# Side-chain preferences of a nanobody at a bacterial TIR domain

The target was the TIR domain of a protein from Firmicutes bacterium CAG:582: MKERYVIEFYNHTKKDFDDVWNIEHDYLEPETISSVEQVMIWDRKNRDIHIFVRDAIFDCVVGEMTLLPLTDKQFTDFMKNELSDTELNYKSLESYEDNNTYNLLISAVAVDKKYRDDKLVLSYLLKGINKKINDLMNRGIKFKNMCAEGQTLDGQKFIKNFLNLKEKCITKEGYKLYSFDDEKDFFKWYKKFPVYIEEYDRRKS

The starting binder was a nanobody (VHH): QVQLVESGGGLVQVGGSLRLSCVVSGSSFFLYVPGWYRQAPGKRREMVADINIFGTTDYAGSVKGRFTISRDNAKKTSYLQMNNVKPEDTGVYYCRLDLWTDYWGQGTQVTVSS

Predicted complex (target, then binder):
Amino acid sequence: MKERYVIEFYNHTKKDFDDVWNIEHDYLEPETISSVEQVMIWDRKNRDIHIFVRDAIFDCVVGEMTLLPLTDKQFTDFMKNELSDTELNYKSLESYEDNNTYNLLISAVAVDKKYRDDKLVLSYLLKGINKKINDLMNRGIKFKNMCAEGQTLDGQKFIKNFLNLKEKCITKEGYKLYSFDDEKDFFKWYKKFPVYIEEYDRRKS
Amino acid sequence: QVQLVESGGGLVQVGGSLRLSCVVSGSSFFLYVPGWYRQAPGKRREMVADINIFGTTDYAGSVKGRFTISRDNAKKTSYLQMNNVKPEDTGVYYCRLDLWTDYWGQGTQVTVSS
Repeated sequence: MKERYVIEFYNHTKKDFDDVWNIEHDYLEPETISSVEQVMIWDRKNRDIHIFVRDAIFDCVVGEMTLLPLTDKQFTDFMKNELSDTELNYKSLESYEDNNTYNLLISAVAVDKKYRDDKLVLSYLLKGINKKINDLMNRGIKFKNMCAEGQTLDGQKFIKNFLNLKEKCITKEGYKLYSFDDEKDFFKWYKKFPVYIEEYDRRKS
Repeated sequence: QVQLVESGGGLVQVGGSLRLSCVVSGSSFFLYVPGWYRQAPGKRREMVADINIFGTTDYAGSVKGRFTISRDNAKKTSYLQMNNVKPEDTGVYYCRLDLWTDYWGQGTQVTVSS
């Protein structure tokens, strides 16, 4: 029997990005949402940044996370509200190179409203980010810190509760910027995350 | 159907201690963020404490150092330990499960007497 929900890391279509764009517009300010064309340019530059959950019965994307690698300068500029993810283009978006160190920007997290109540799509997304980070680190990629912008109350709750990030400042628009206090916290978060996901799966089954 | 049942409220003397419990049924507890809110007479409901899946806690300034939130995932229960209570801690305490869809308990009265 096929699984209803599928985690997809690669080979995303324009329709998949259209589905994601529609989900994001339910929650985010339009000016903070990258166009479908822009995120497809990102996907061509770095195939390791988009994680989608598909409802295989209806053949549509119903959940997404976007993870962008940042240099130290980009991380600093982001945390000063001097860089927005929408300003990253083909030239400025990083590709992962072996033995290089990056900071992770969690640029977007969205679950279709119809799929939020049972938390199943969310649990697939959490497994997806864990697997992606693990696979990247196994390739020799190194991570130093993580950051995110919480535009909505729901986004802020996700960042605080599942990324365990600390609020650092508030933008003029009222959005909150989050990061770890230091690189030790990234490794604490990373080590704990598989344990919590495994515990959820065991209790659900 | 998700249900939250608070217990442990009642009368407590100034400087005393009280432990509130919130038992959750009808859902997976693990991915939710348990929290406690309170409402004093004539005031708005305010956040008291919450605890995330990593055990990281957050407290209102007025209770920090006196109250402790904890969670027991196996029992699907969150606890609020209230120590060194003050008259201003009087109110109805509500258990909340937070994440995208909010669930609330019915509330339990805490009354701090001199």

The site was largely helical. Target residues F162, W189, F193 and Y196 formed an aromatic patch beside the polar K160, N161 and N164, while K119, L120 and L122 offered aliphatic surface. In the starting design, the binder's CDR2 met the patch and its polar border, CDR1 reached K119, F162 and Y200, and CDR3 lay against R116, L122, D154 and K157.

All structures and binding effects described here were computed predictions, not measurements. Numbering runs sequentially along each chain, not by an antibody scheme; residues cited up to 102 belong to the binder, and those from 111 onward to the target. Each round modified the current lead, the best design up to that point, and was compared with it.

## CDR1 and the tip of CDR2

Round 1 combined S28→R with F54→N and ranked far lower than the starting design, which remained the lead. No reliable complex could be modelled. The binder's S28 had rested on target Y200, and F54 had lain against F162, N164, W189, K192, F193 and Y196. A small polar amide plausibly suited that greasy patch poorly, although the arginine may also have contributed.

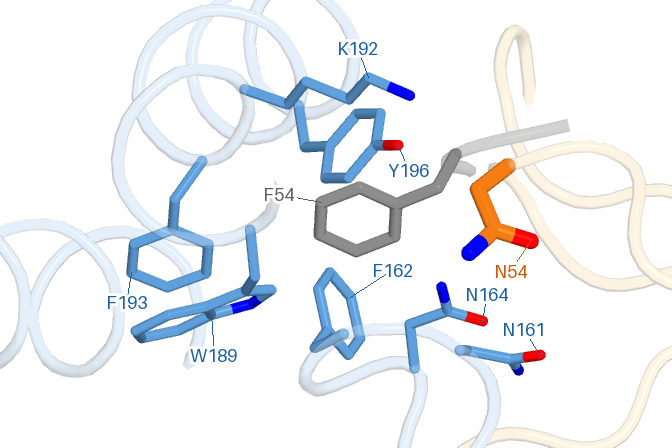
Close-up of F54→N near target F162, W189, F193 and Y196, with the old side chain gray, the new one orange and target residues blue. The close-ups each come from a single predicted structure, whose polar contacts are dashed; the description keeps to bonds found in a majority of the models.

In round 2, S28→F and G55→E were together predicted to boost binding, and both were carried forward. Where serine had met only target Y200, phenylalanine also packed against K119 and L120. E55 grazed Y196, whereas glycine had made no lasting contact. The ring's added nonpolar contact was a plausible source of the gain, but the substitutions were not tested separately.

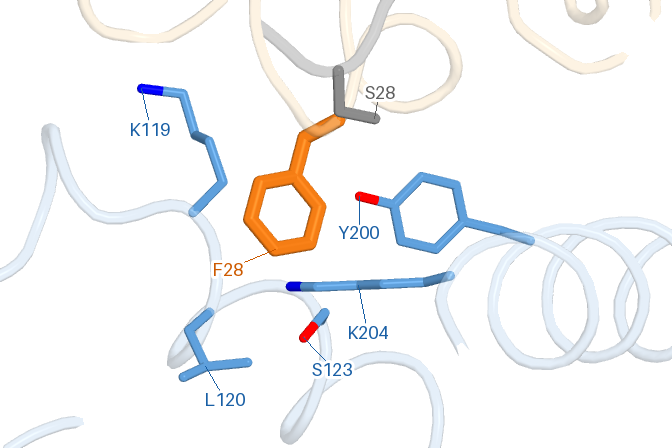
S28→F beside target K119, L120 and Y200.

Round 3 made F30→Y alone, which left the ranking essentially unchanged and was not retained. Phenylalanine had packed on target Y200, while tyrosine only brushed Y196. The binder's F28 also lost Y200, suggesting that this target residue was dispensable.

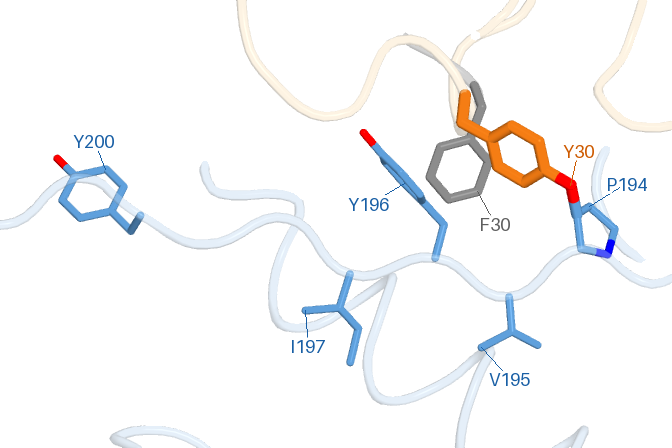
F30→Y near target Y196, I197 and Y200.

Round 4 paired F30→Y with F54→L, ranked higher and supplied the new lead. Y30 lightly touched target S123, Y196 and I197 in place of Y200. Leucine gave up the contact with F162 but kept N164, W189, K192 and F193, and the binder's N52 and L99 gained hydrogen bonds to the N161 backbone and K157, respectively. Since F30→Y alone had been neutral, leucine probably made the difference, perhaps because a smaller hydrophobic group let the neighbouring loops settle closer.

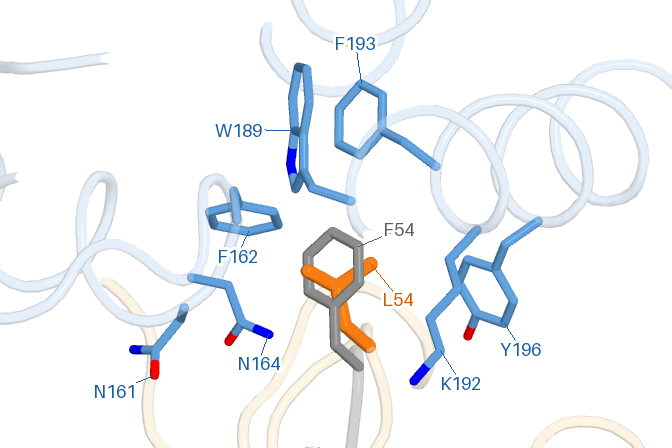
F54→L among target F162, N164, W189, K192 and F193.

## Around target F162 and its neighbouring helices

The substitutions of round 5, F28→Y and I53→L, were predicted to diminish binding and were discarded. Y28 added target S123 to the existing K119 and L120 contacts, and L53 extended from F162 to F193 and Y196. Elsewhere, the binder's L31 lost K119, and L99 lost its backbone hydrogen bond to K157. Those losses may have outweighed the extra packing, but could not be assigned to either substitution.

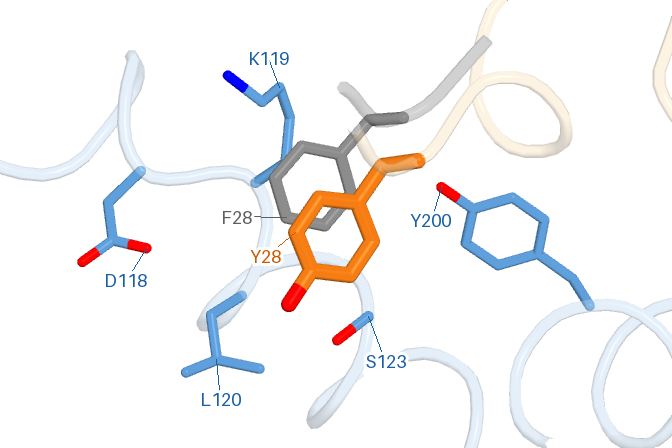
F28→Y beside target K119, L120 and S123.

With Y30→R and N52→S, round 6 ranked much lower and gave no dependable binding pose. The binder's Y30 had been only lightly engaged. N52, however, had hydrogen-bonded to target N164 and to the backbone of K160 and N161. Serine was probably too short to span those partners, although the effect of the new charge at position 30 could not be separated out.

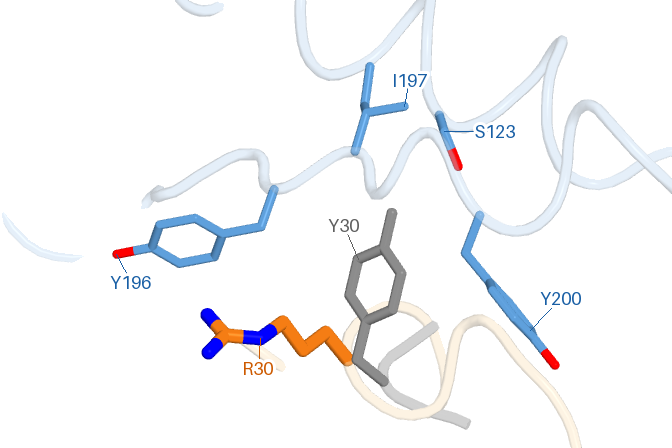
Y30→R near target S123, Y196, I197 and Y200.

Round 7 introduced only I53→M, which was predicted to boost binding and entered the current lead. Isoleucine had packed on target F162 alone. Methionine reached F162, F193 and Y196, its backbone hydrogen-bonded to N161, and the binder's L54 and E55 now packed against Y196. Leucine had reached the same aromatic residues in round 5 without that bond, so methionine's advantage may have lain in a flexible, unbranched chain that covered the rings while letting the backbone seat well.

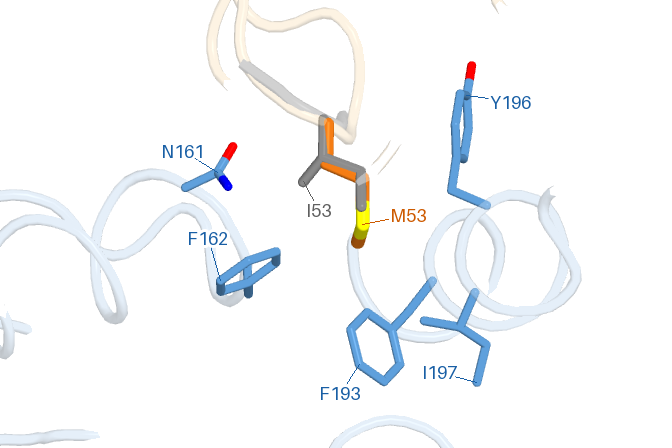
I53→M against target N161, F162, F193 and Y196.

Y30→D and Y32→F followed in round 8 and ranked far below the current lead. Y30 had by then been packing on target I197 and E199; aspartate contacted Y200 instead and put its negative charge close to that of E199. F32 packed on K119, which tyrosine had only skimmed along with N161. The binder's M53 and E55 both lost Y196, and new salt bridges from D58 to K160 and D102 to K157 did not compensate. Charge repulsion was a likely, though unisolated, cause.

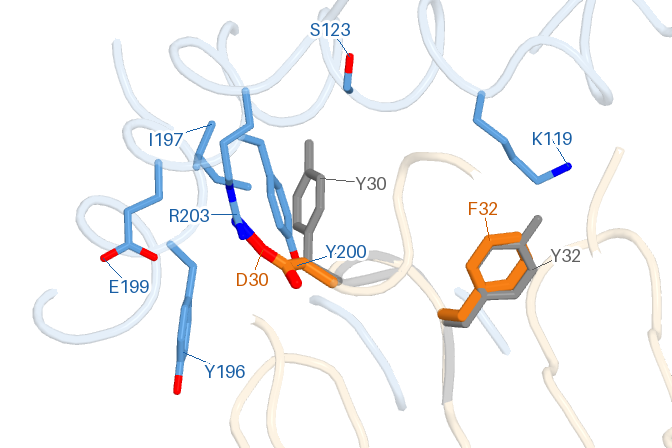
Y30→D and Y32→F with target K119, I197, E199 and Y200.

## CDR3 and the edges of the interface

Round 9 tested S27→K with W100→Q, a pair predicted to diminish binding. K27 made only a glancing contact with target R203, where serine had made no steady one. The binder's tryptophan had covered R116, L122 and D154; glutamine kept R116 and hydrogen-bonded to K119 but lost the other partners. Removal of the broad indole surface seemed the likelier explanation.

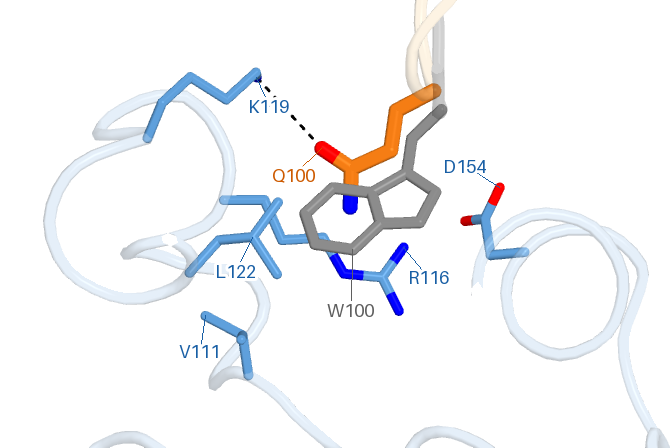
W100→Q near target R116, K119, L122 and D154.

In round 10, S27→R and T56→S also ranked lower, leaving the lead in place. Neither serine nor arginine at binder position 27 engaged the target steadily. T56 had hydrogen-bonded to target N164, whereas serine scarcely reached it. Threonine's methyl group may have helped orient the hydroxyl, although a cost from positive charge at position 27, shared with round 9, remained possible.

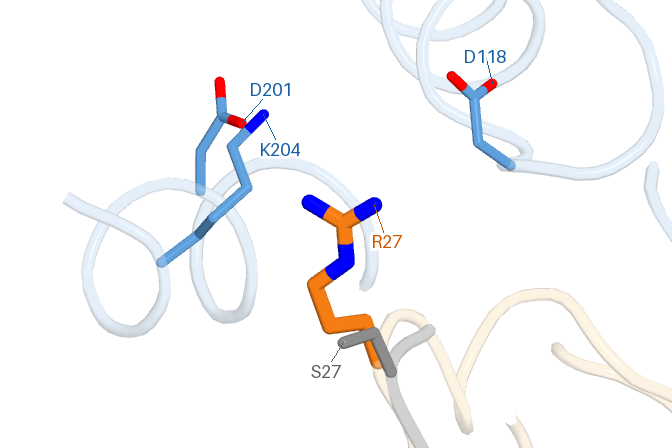
S27→R with target D118, D201 and K204.

## The aromatic patch, its polar border and the CDR1 contacts

Round 11 combined Y32→H with L54→F and was predicted to diminish binding sharply. H32 kept a faint contact with target K119 but lost that with N161. The restored phenylalanine picked up F162, W189 and a backbone hydrogen bond to K192, yet both it and the binder's E55 were out of contact with Y196. This agreed with the preference for leucine inferred in round 4, though histidine may have shared the cost.

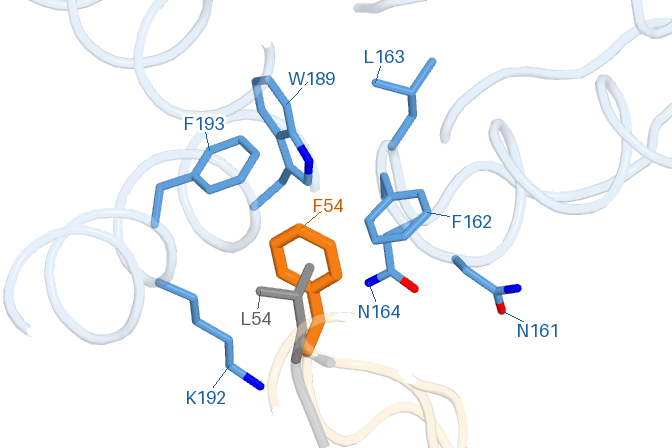
L54→F among target F162, N164, W189, K192 and F193.

A steep fall in rank followed F28→N and N52→S in round 12. The complex could not be modelled with confidence. The substitutions removed both the binder ring that had packed on target K119 and L120 and the amide that had bonded to K160 and N164. Either loss might have sufficed, though N52→S had also been present when the pose was lost in round 6.

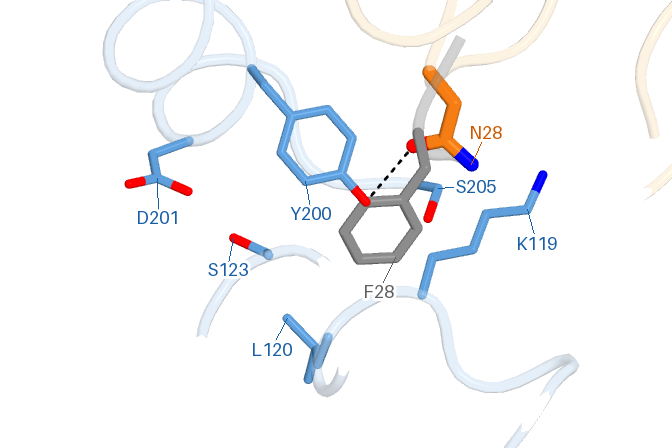
F28→N near target K119, L120 and S123.

The round 13 variant, carrying S27→A and F28→V, ranked below the current lead. Alanine, like serine, had no stable target partner. Valine merely brushed target D118 and L120, where phenylalanine had packed on K119 and L120. Hydrophobic character alone therefore appeared insufficient at binder position 28, which probably also required reach.

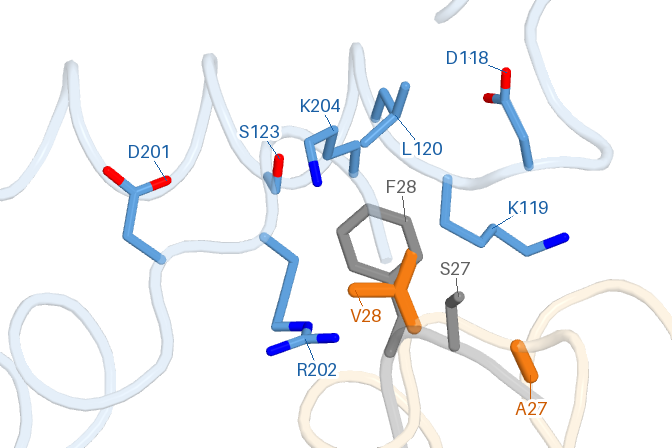
F28→V and S27→A beside target D118, K119 and L120.

For round 14, V33→Q and L54→H were predicted to diminish binding greatly. The binder's valine had packed on target N161, which glutamine hardly touched. Histidine hydrogen-bonded to the F162 backbone and packed on F162, N164, W189 and F193, but lacked leucine's contacts with K192 and Y196. Once more, E55 lost Y196. A rigid polar ring may have displaced the loop, though the two substitutions could not be disentangled.

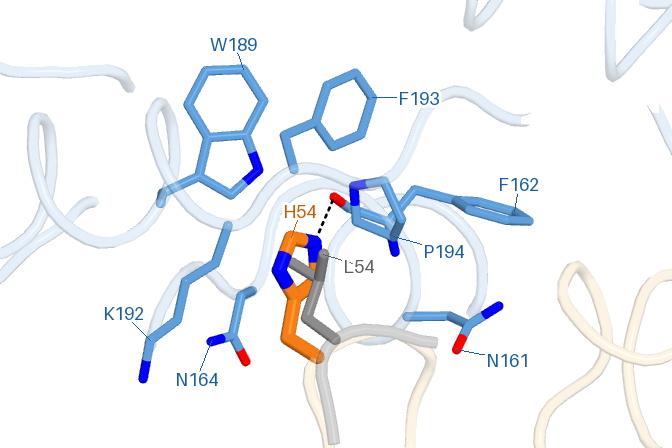
L54→H among target F162, N164, W189 and F193.

Round 15 made the single substitution L54→Y and ranked far lower. Tyrosine formed hydrogen bonds to target W189 and the F162 backbone, but gave up leucine's packing on F193 and Y196. The binder's M53 also lost F193, and E55 lost Y196. Every ring tried in place of L54 had now come with E55 leaving Y196, suggesting that rings shifted CDR2 away from this part of the patch at a cost that new hydrogen bonds did not repay.

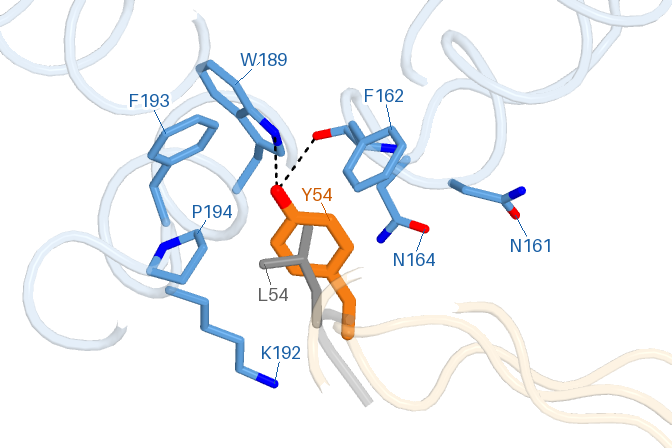
L54→Y among target F162, N164, W189, K192 and F193.

N52→Q, alone in round 16, was predicted to diminish binding severely. No credible pose remained. The binder's asparagine had packed on target N161 while hydrogen-bonding to N164 and the K160 backbone. Glutamine offered the same amide one methylene farther out, so this position appeared to demand precise length as well as polarity.

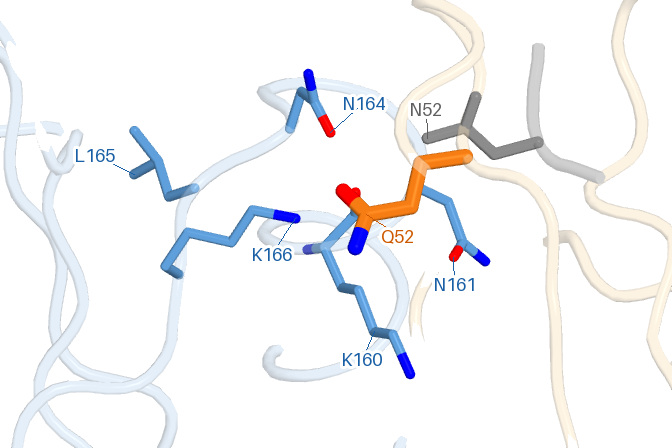
N52→Q near target K160, N161 and N164.

Round 17 joined L31→Y to N52→A and ranked far below the current lead, again without a trustworthy pose. The binder's L31 had packed on target K119, L122 and F162, with a backbone hydrogen bond to N161, and tyrosine may have crowded that space. Alanine could make none of the side-chain hydrogen bonds of N52, however, and that loss alone might have explained the result.

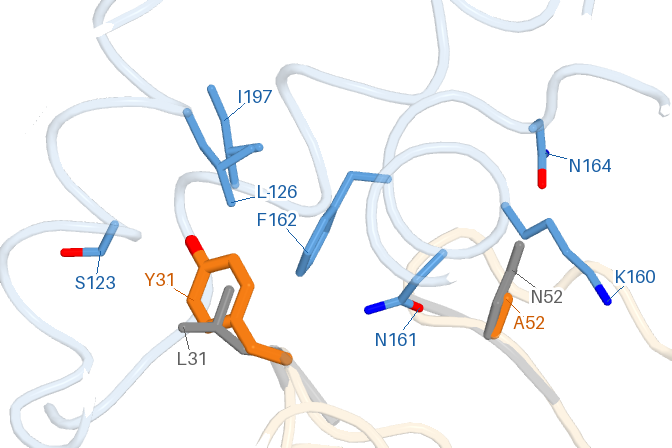
L31→Y and N52→A laid onto the earlier design's pose, near target K160, N161, F162 and N164.

## What the target wants from a binder

The best design overall came from round 7 and carried S28→F, F30→Y, I53→M, F54→L and G55→E. It ranked far higher than the starting design, and its interface was predicted with confidence.

Its sequence was: QVQLVESGGGLVQVGGSLRLSCVVSGSFFYLYVPGWYRQAPGKRREMVADINMLETTDYAGSVKGRFTISRDNAKKTSYLQMNNVKPEDTGVYYCRLDLWTDYWGQGTQVTVSS

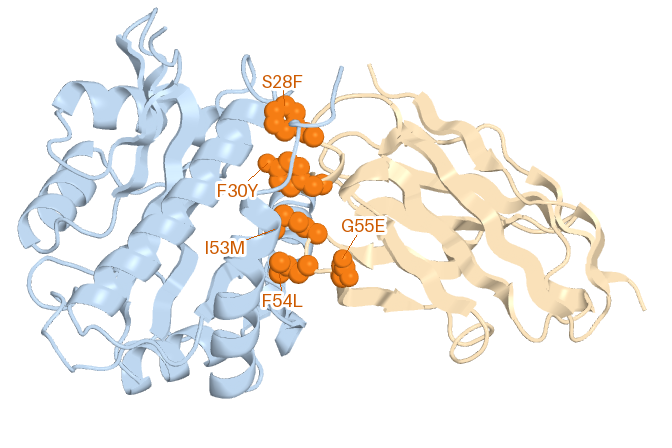
The whole final complex, with the target pale blue, the binder pale orange and side chains that differ from the start as orange spheres.

The predictions favored an interface centred on CDR2. Binder position 52 called for asparagine, bonded to target N164 and the K160 backbone. Positions 53 and 54 were best served by methionine and leucine, nonaromatic hydrophobic side chains that together covered target F162, F193 and Y196. These preferences had the most direct support.

Less certainly, because the evidence came from paired substitutions, the predictions favored phenylalanine at binder position 28 against target K119 and L120, tryptophan at 100 across R116, L122 and D154, and threonine at 56 beside N164. Position 30 accepted either phenylalanine or tyrosine. The binder's L31 and L99 packed on target K119, L122 and F162, and D98 formed a salt bridge with K157, but their individual contributions were not established.

The changes to avoid, by these predictions, were any of the tested replacements for N52, rings or polar groups at 54, smaller side chains at 28 or 100, and probably an acid at 30 near target E199. Added hydrogen bonds and salt bridges did not rescue variants in which CDR2 had lost its packing on target Y196.